Interviewer: The target is a thymidylate kinase-like domain-containing protein from Mesorhizobium.

Target sequence: MGRTIVAFDGPRGVGKSSLLPQVISLLADRGQQYELFSNVESSSLNTLIRKLASSATPGLTLSLALSTARAELIESNMGNLLLDRFVLSGLVYQPISGVDQDFVYASNAPLLEGVTTVALEITAMELGKRRRSRGPMRSDFFKDRLDIETEISLFAERAEFLRSKGHVVITLDAGGTIEDTAMNAVNLITACGQCHE

Starting binder: QFLSHTEQVEAQFRRFMSEEDNEKAKEMIRKQFGDEFSEDELDVFFDLLDEFKENNKGKPDPTFEQFQDFAILQAELGGFDSV

Co-folded model of the target and the binder:
């Protein structure tokens, strides 16, 4: 364990954009330097993936490109990593366009070695409040395609699936303030790092 | 009219995709839905429509379901709170 890798996954609008910068700052205050990455924004495949995701038939090609980007991220960066979505998000979103969930898992399972997945949990009521208080999101126009209750349920079910396969998955309540959630995340990350050093 | 938000969005998607002149379609959408959607909401919607239509140019007409999937799959592509 030369490094710590923590992935934050959760439903759209759960507040990761406010949460992760605070987590990075709090970790730095404790002398722990983490780099924040997204598997797509940080990838050499960014342009290809965005083009594939914008096509009418992204399917298996997009799924494999996303898996490649995840592998590139893990293999090209040797420090402590804080990941803005990783394999759990892929297990939730990629099957929506018809990609086999078991294939998404099998193609990504090796990437979870040494990764702690933080599954952000929130009630449908609180998530609804947060989505309404934001400015317009691209997904706001498609509420019926993947509704809040279904999205939360899928994240919970797929998190338990990963846990049942022996992967490290920790549920973190995101229903409180962003500040409280960030502190809880930092405490969890710090405790796990001490246990494994 | 008693259309859901999604049914309203579908109607405008179909209008945009069938019109060869994208700016004409946007003008029609603004006139019909300007009171229902803010300018910021319409700008986001038009960005989605432009991106999707351009990236499917010359292909068989894509379905609204494929457009919905496009917007949801964007959640994996961005950083914080992206679609």
């Amino acid at each position: 364990m030369g490094r710590t890798i923590v992935a934050f996954d959760g439903p759209r609008g759960v507040g990761k954009s406010s949460l992760l910068p605070q987590v990075i700052s709090l970790l730095a205050d404790r002398g722990q330097q983490y780099e924040l990455f997204s598997n797509v924004e940080s990838s050499s495949l960014n342009t290809l993936i965005r083009k594939l995701a914008s096509s009418a038939t992204p399917g298996l090609t997009l799924s494999l490109a996303l898996s490649t980007a995840r592998a590139e991220l893990i293999e090209s960066n040797m420090g402590n990593l804080l990941l803005d979505r990783f394999v759990l998000s892929g297990l939730v979103y990629q099957p929506i366009s018809g990609v086999d969930q078991d294939f998404v898992y099998a193609s990504n399972a090796p990437l979870l070695e040494g990764v702690t997945t933080v599954a952000l949990e929130i009630t449908a009521m609180e998530l609804g409040k947060r989505r309404r208080s934001r400015g317009p999101m691209r997904s706001d126009f498609f509420k019926d395609r993947l509704d809040i209750e279904t999205e939360i349920s899928l994240f919970a079910e797929r998190a338990e699936f990963l846990r049942s396969k022996g992967h490290v998955v920790i549920t973190l309540d995101a229903g409180g303030t962003i500040e409280d959630t960030a502190m809880n995340a930092v405490n969890l990350i710090t405790a796990c790092g001490q246990c494994h050093e | 009219q008693f259309l859901s938000h999604t049914e309203q969005v579908e109607a405008q998607f179909r209008r945009f995709m069938s019109e060869e002149d994208n700016e004409k379609a946007k003008e029609m959408i603004r006139k019909q839905f300007g009171d229902e959607f803010s300018e910021d909401e319409l700008d986001v919607f038009f960005d989605l429509l432009d991106e999707f239509k351009e990236n499917n140019k010359g292909k068989p007409d894509p379905t609204f379901e494929q457009f919905q999937d496009f917007a949801i799959l964007q959640a994996e592509l961005g950083g914080f709170d992206s679609v």

Designer: All structures and binding outcomes here are computed predictions, not measurements.

Interviewer: What does Q66S do? The binder's glutamine, in helix 4, rests against target A56.

Designer: It is predicted to be harmless. Serine still reaches A56, so the longer side chain seems unnecessary. Only improvements enter the template, our best design so far, so Q66 stays.

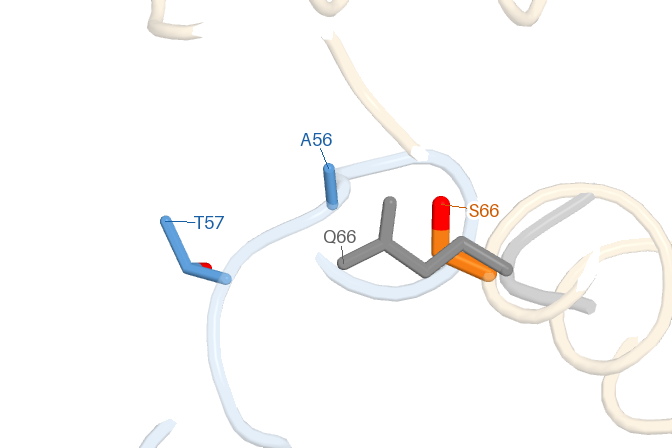
Q66S beside target A56 and T57, with the old side chain gray, the new one orange and target residues blue. In every panel, a dashed line is a polar contact in that particular model; the description keeps to bonds found in a majority of the models.

Interviewer: And F70K, which replaces a helix 4 ring lying against target S54?

Designer: It scores level with the template and is not kept. Lysine hydrogen-bonds to the backbone of target L52, S55 and T57, perhaps offsetting contacts lost elsewhere.

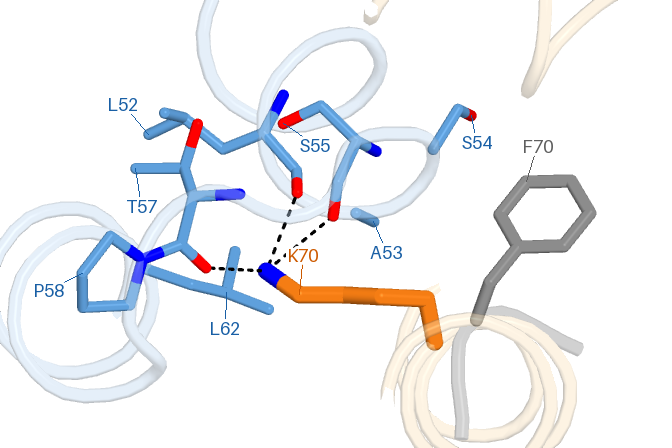
F70K with target residues L52 through P58 and L62.

Interviewer: E36L changes a helix 2 glutamate with no lasting target contact.

Designer: That is predicted to improve binding, and the design becomes the template. Leucine has no regular partner either, so contacts don't explain the gain.

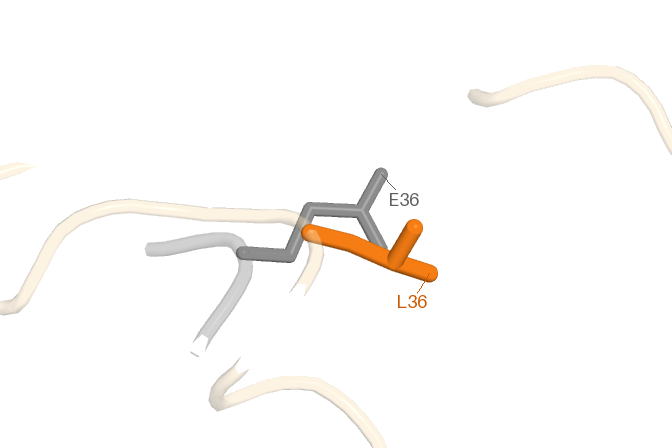
E36L, with no target residue close enough to draw.

Interviewer: What about F2G, at a loop position that doesn't engage the target?

Designer: The design scores about the same, so F2 stays. Glycine is equally unengaged, suggesting this position contributes little.

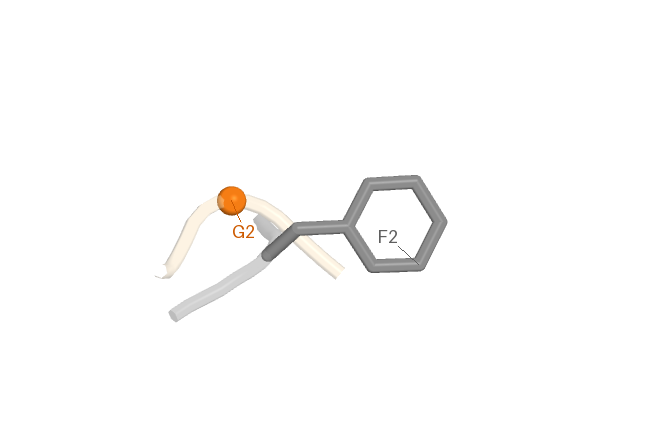
F2G, with no target residue within drawing range.

Interviewer: F80L alters a loop residue that leans on target R138.

Designer: This design is predicted to bind worse and is dropped. Leucine finds no stable contact, possibly because it lacks the flat aromatic face that suits arginine.

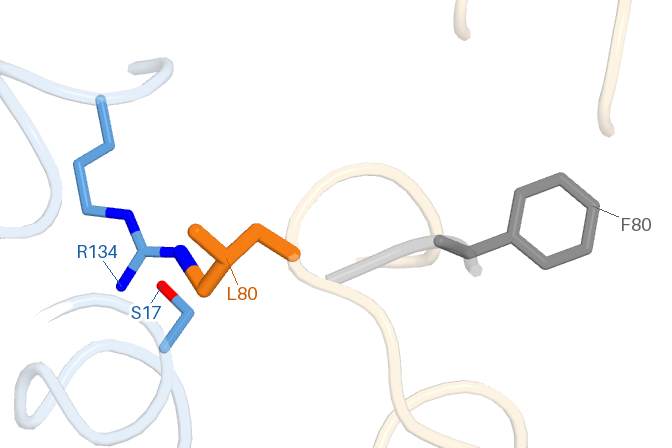
F80L near target S17 and R134, with the old binder overlaid on the new pose.

Interviewer: How does Q74M fare? That helix 4 glutamine just grazes target A53.

Designer: It ties with the template and is set aside. Methionine packs against target R50, but gains elsewhere come with losses, including binder E51's hydrogen bond to target S54, and these may cancel.

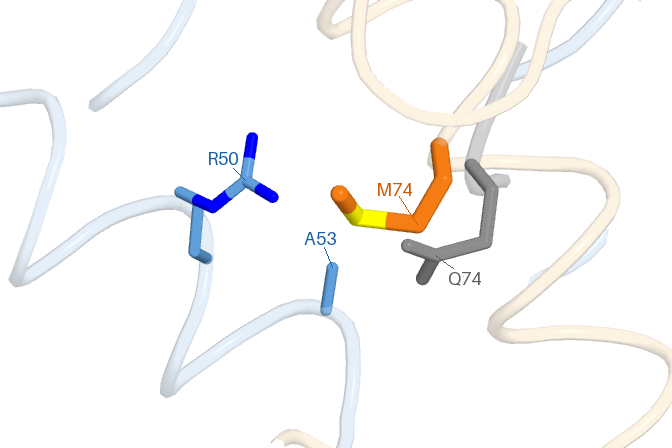
Q74M beside target R50 and A53.

Interviewer: I72Y changes a helix 4 residue nestled among target R12, Y93, I96 and L146.

Designer: It scores far below the template. Tyrosine hydrogen-bonds to the backbone of target F142 and L146 but leaves Y93 and I96, while binder E76 loses its bond to target Q94. The ring probably fits this hydrophobic site poorly, despite the new bonds.

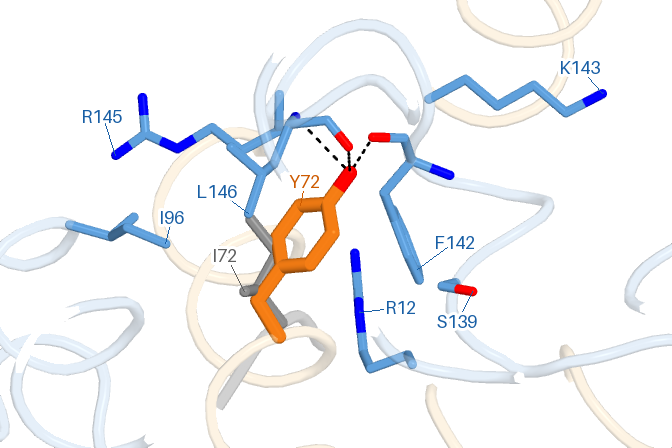
I72Y among target R12, I96, F142, R145 and L146.

Interviewer: And F37T, where the binder's loop meets target F141?

Designer: It is predicted to be harmless, though it isn't adopted. Threonine gives up the contact, so that pairing of rings appears dispensable in this template.

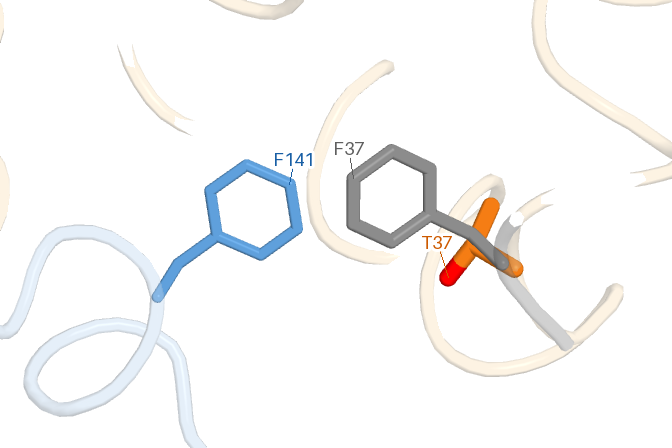
F37T beside target F141.

Interviewer: D81L replaces a loop aspartate that forms a salt bridge with target K16.

Designer: Predicted binding hardly changes, and D81 stays. Leucine settles against target F142, so hydrophobic packing may compensate for the missing charge pair.

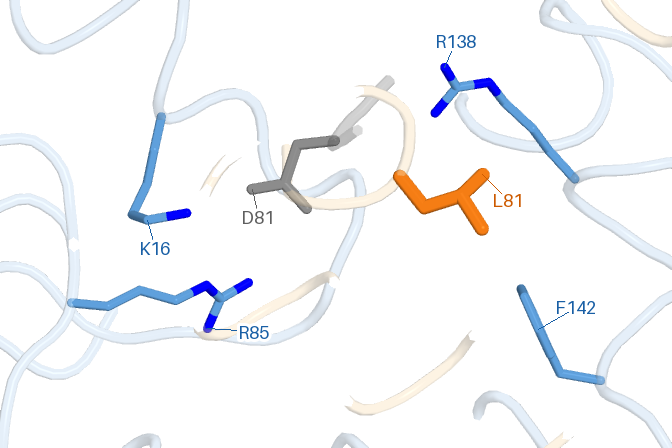
D81L with target K16, R85, R138 and F142.

Interviewer: What about A75M? This helix 4 alanine touches target R12 and Y93, and its backbone hydrogen-bonds to target R85.

Designer: The mutation is predicted to impair binding severely. Methionine keeps R12 and reaches target F142, but loses Y93 and R85. Binder E76 also loses its bond to the backbone of target G90. There is probably too little room for a long side chain.

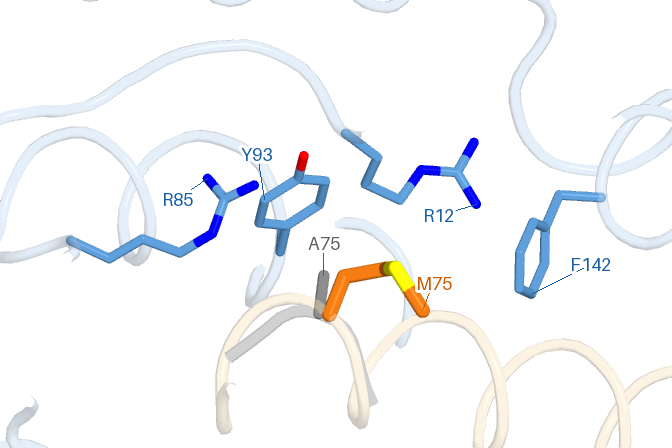
A75M among target R12, R85, Y93 and F142.

Interviewer: D47E and G79V come together. Binder D47, in helix 3, has no regular partner, while the loop backbone at G79 hydrogen-bonds to target E41.

Designer: The pair scores above the template, and both are carried forward. Neither new residue holds a target contact, but the binder shifts, bringing its H5, L36 and F37 against target S139. That repositioning may be the benefit, though neither mutation can be credited alone.

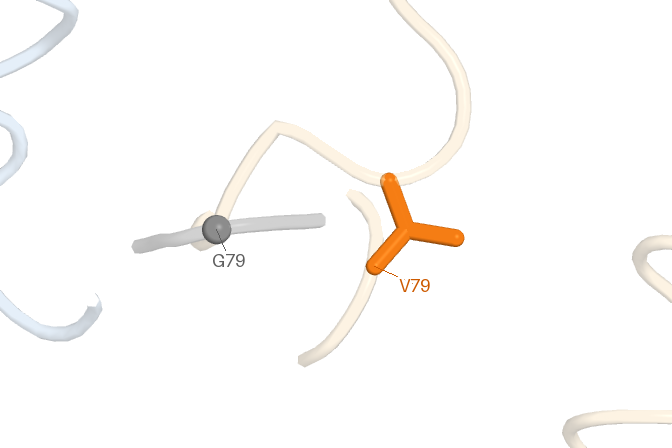
G79V, with the old binder overlaid on the new pose and no target residue near enough to draw.

Interviewer: Binder F37 now touches target S139 and F141. What does F37L do?

Designer: It is predicted to be harmful, so F37 remains. Leucine retains S139 but loses F141. Since threonine was tolerated earlier, the ring may matter more in the shifted pose.

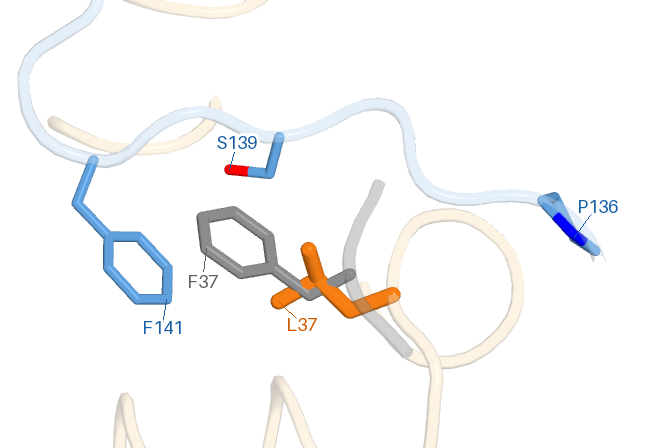
F37L beside target P136, S139 and F141.

Interviewer: And D81T? The aspartate now pairs with target K16 and R85, sits near the like charge of target D84, and bonds through its backbone to target S17.

Designer: That design is predicted to bind far worse. Threonine holds none of those contacts, and the binder moves, losing contacts with target S139. The charge seems to anchor this pose, whereas leucine was tolerated in an earlier template, where it found alternative packing.

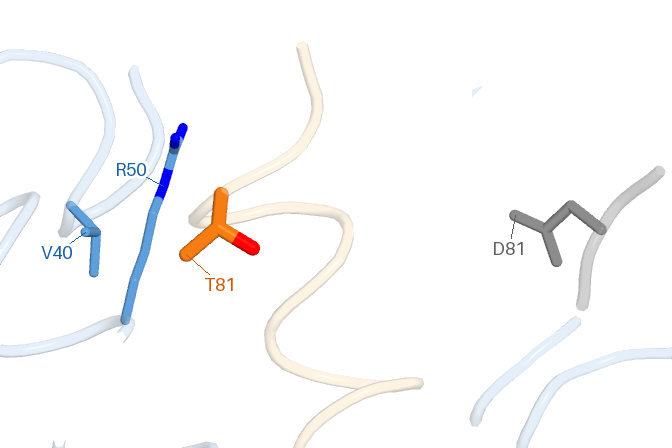
D81T with target V40 and R50, the old binder overlaid on the new pose.

Interviewer: I72F replaces the isoleucine now lying against target Y93, F142 and R145.

Designer: It scores far below the template. No reliable binding arrangement emerges, so its contacts can't be interpreted. Together with tyrosine, it suggests that aromatic rings are too bulky here.

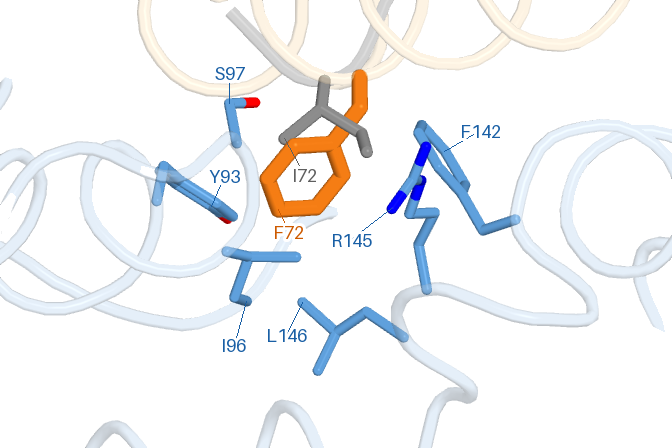
I72F among target Y93, I96, S97, F142, R145 and L146.

Interviewer: What about H5F with F70L? Binder H5, in helix 1, touches target S139 and K143, and binder F70 covers target A53 and S54.

Designer: Together they are predicted to be very harmful, and neither is kept. F5 lies against target P136 and D140, L70 retains only S54, and binder F37 leaves target S139 and F141. Disturbed packing along that target loop may be responsible, but the mutations' effects can't be separated.

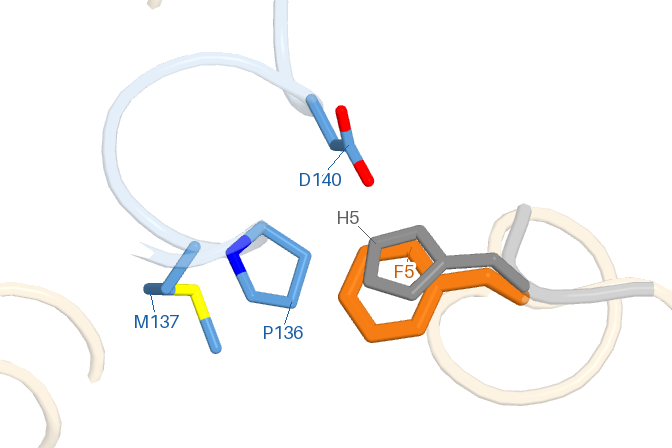
H5F near target P136, M137 and D140, with the old binder overlaid on the new pose.

Interviewer: How does Q74M fare on this template, where the glutamine hydrogen-bonds to target R50?

Designer: Here it is predicted to be helpful and is adopted. Methionine packs against R50, plausibly along the arginine's hydrocarbon stem. Binder Q68 gains a bond to the backbone of target F141, while binder A75 loses touch with target R12. The same mutation was neutral before, so its value apparently depends on the surrounding pose.

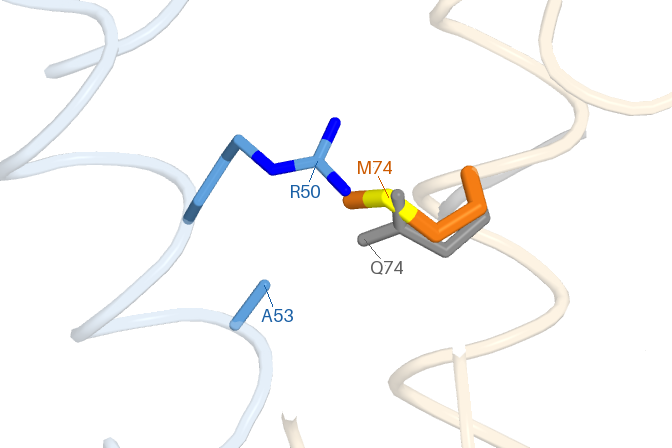
Q74M next to target R50 and A53.

Interviewer: Which design is best overall?

Designer: The one carrying E36L, D47E, Q74M and G79V, which scores far above the start and has a confidently predicted interface.

Final binder: QFLSHTEQVEAQFRRFMSEEDNEKAKEMIRKQFGDLFSEDELDVFFELLDEFKENNKGKPDPTFEQFQDFAILMAELGVFDSV

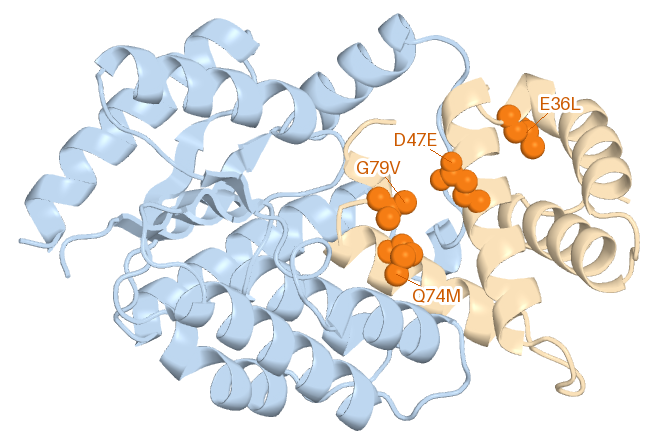
The whole final complex, with the target pale blue, the binder pale orange and side chains that differ from the start as orange spheres.

Interviewer: So what does this target want from a binder?

Designer: The predictions favor a closely fitted helix 4: branched, aliphatic I72 against target Y93, I96 and F142, small A75 against target Y93, and flexible, hydrophobic M74 along target R50. Binder D69 and E76 form salt bridges with target R145 and R70, respectively, though no mutation tests them.

In the binder's loops, they favor aromatic F37 and F80 around target F141 and F142, and acidic D81 beside target K16 and R85. L36 and the E47 and V79 pair are favored too, without a clear explanation from their side chains.

They disfavor rings at binder position 72, bulk at 75, leucine at 80 and, in the shifted pose, leucine at 37, threonine at 81 or H5F combined with F70L. A mutation that looks neutral in one pose deserves another look when the pose changes.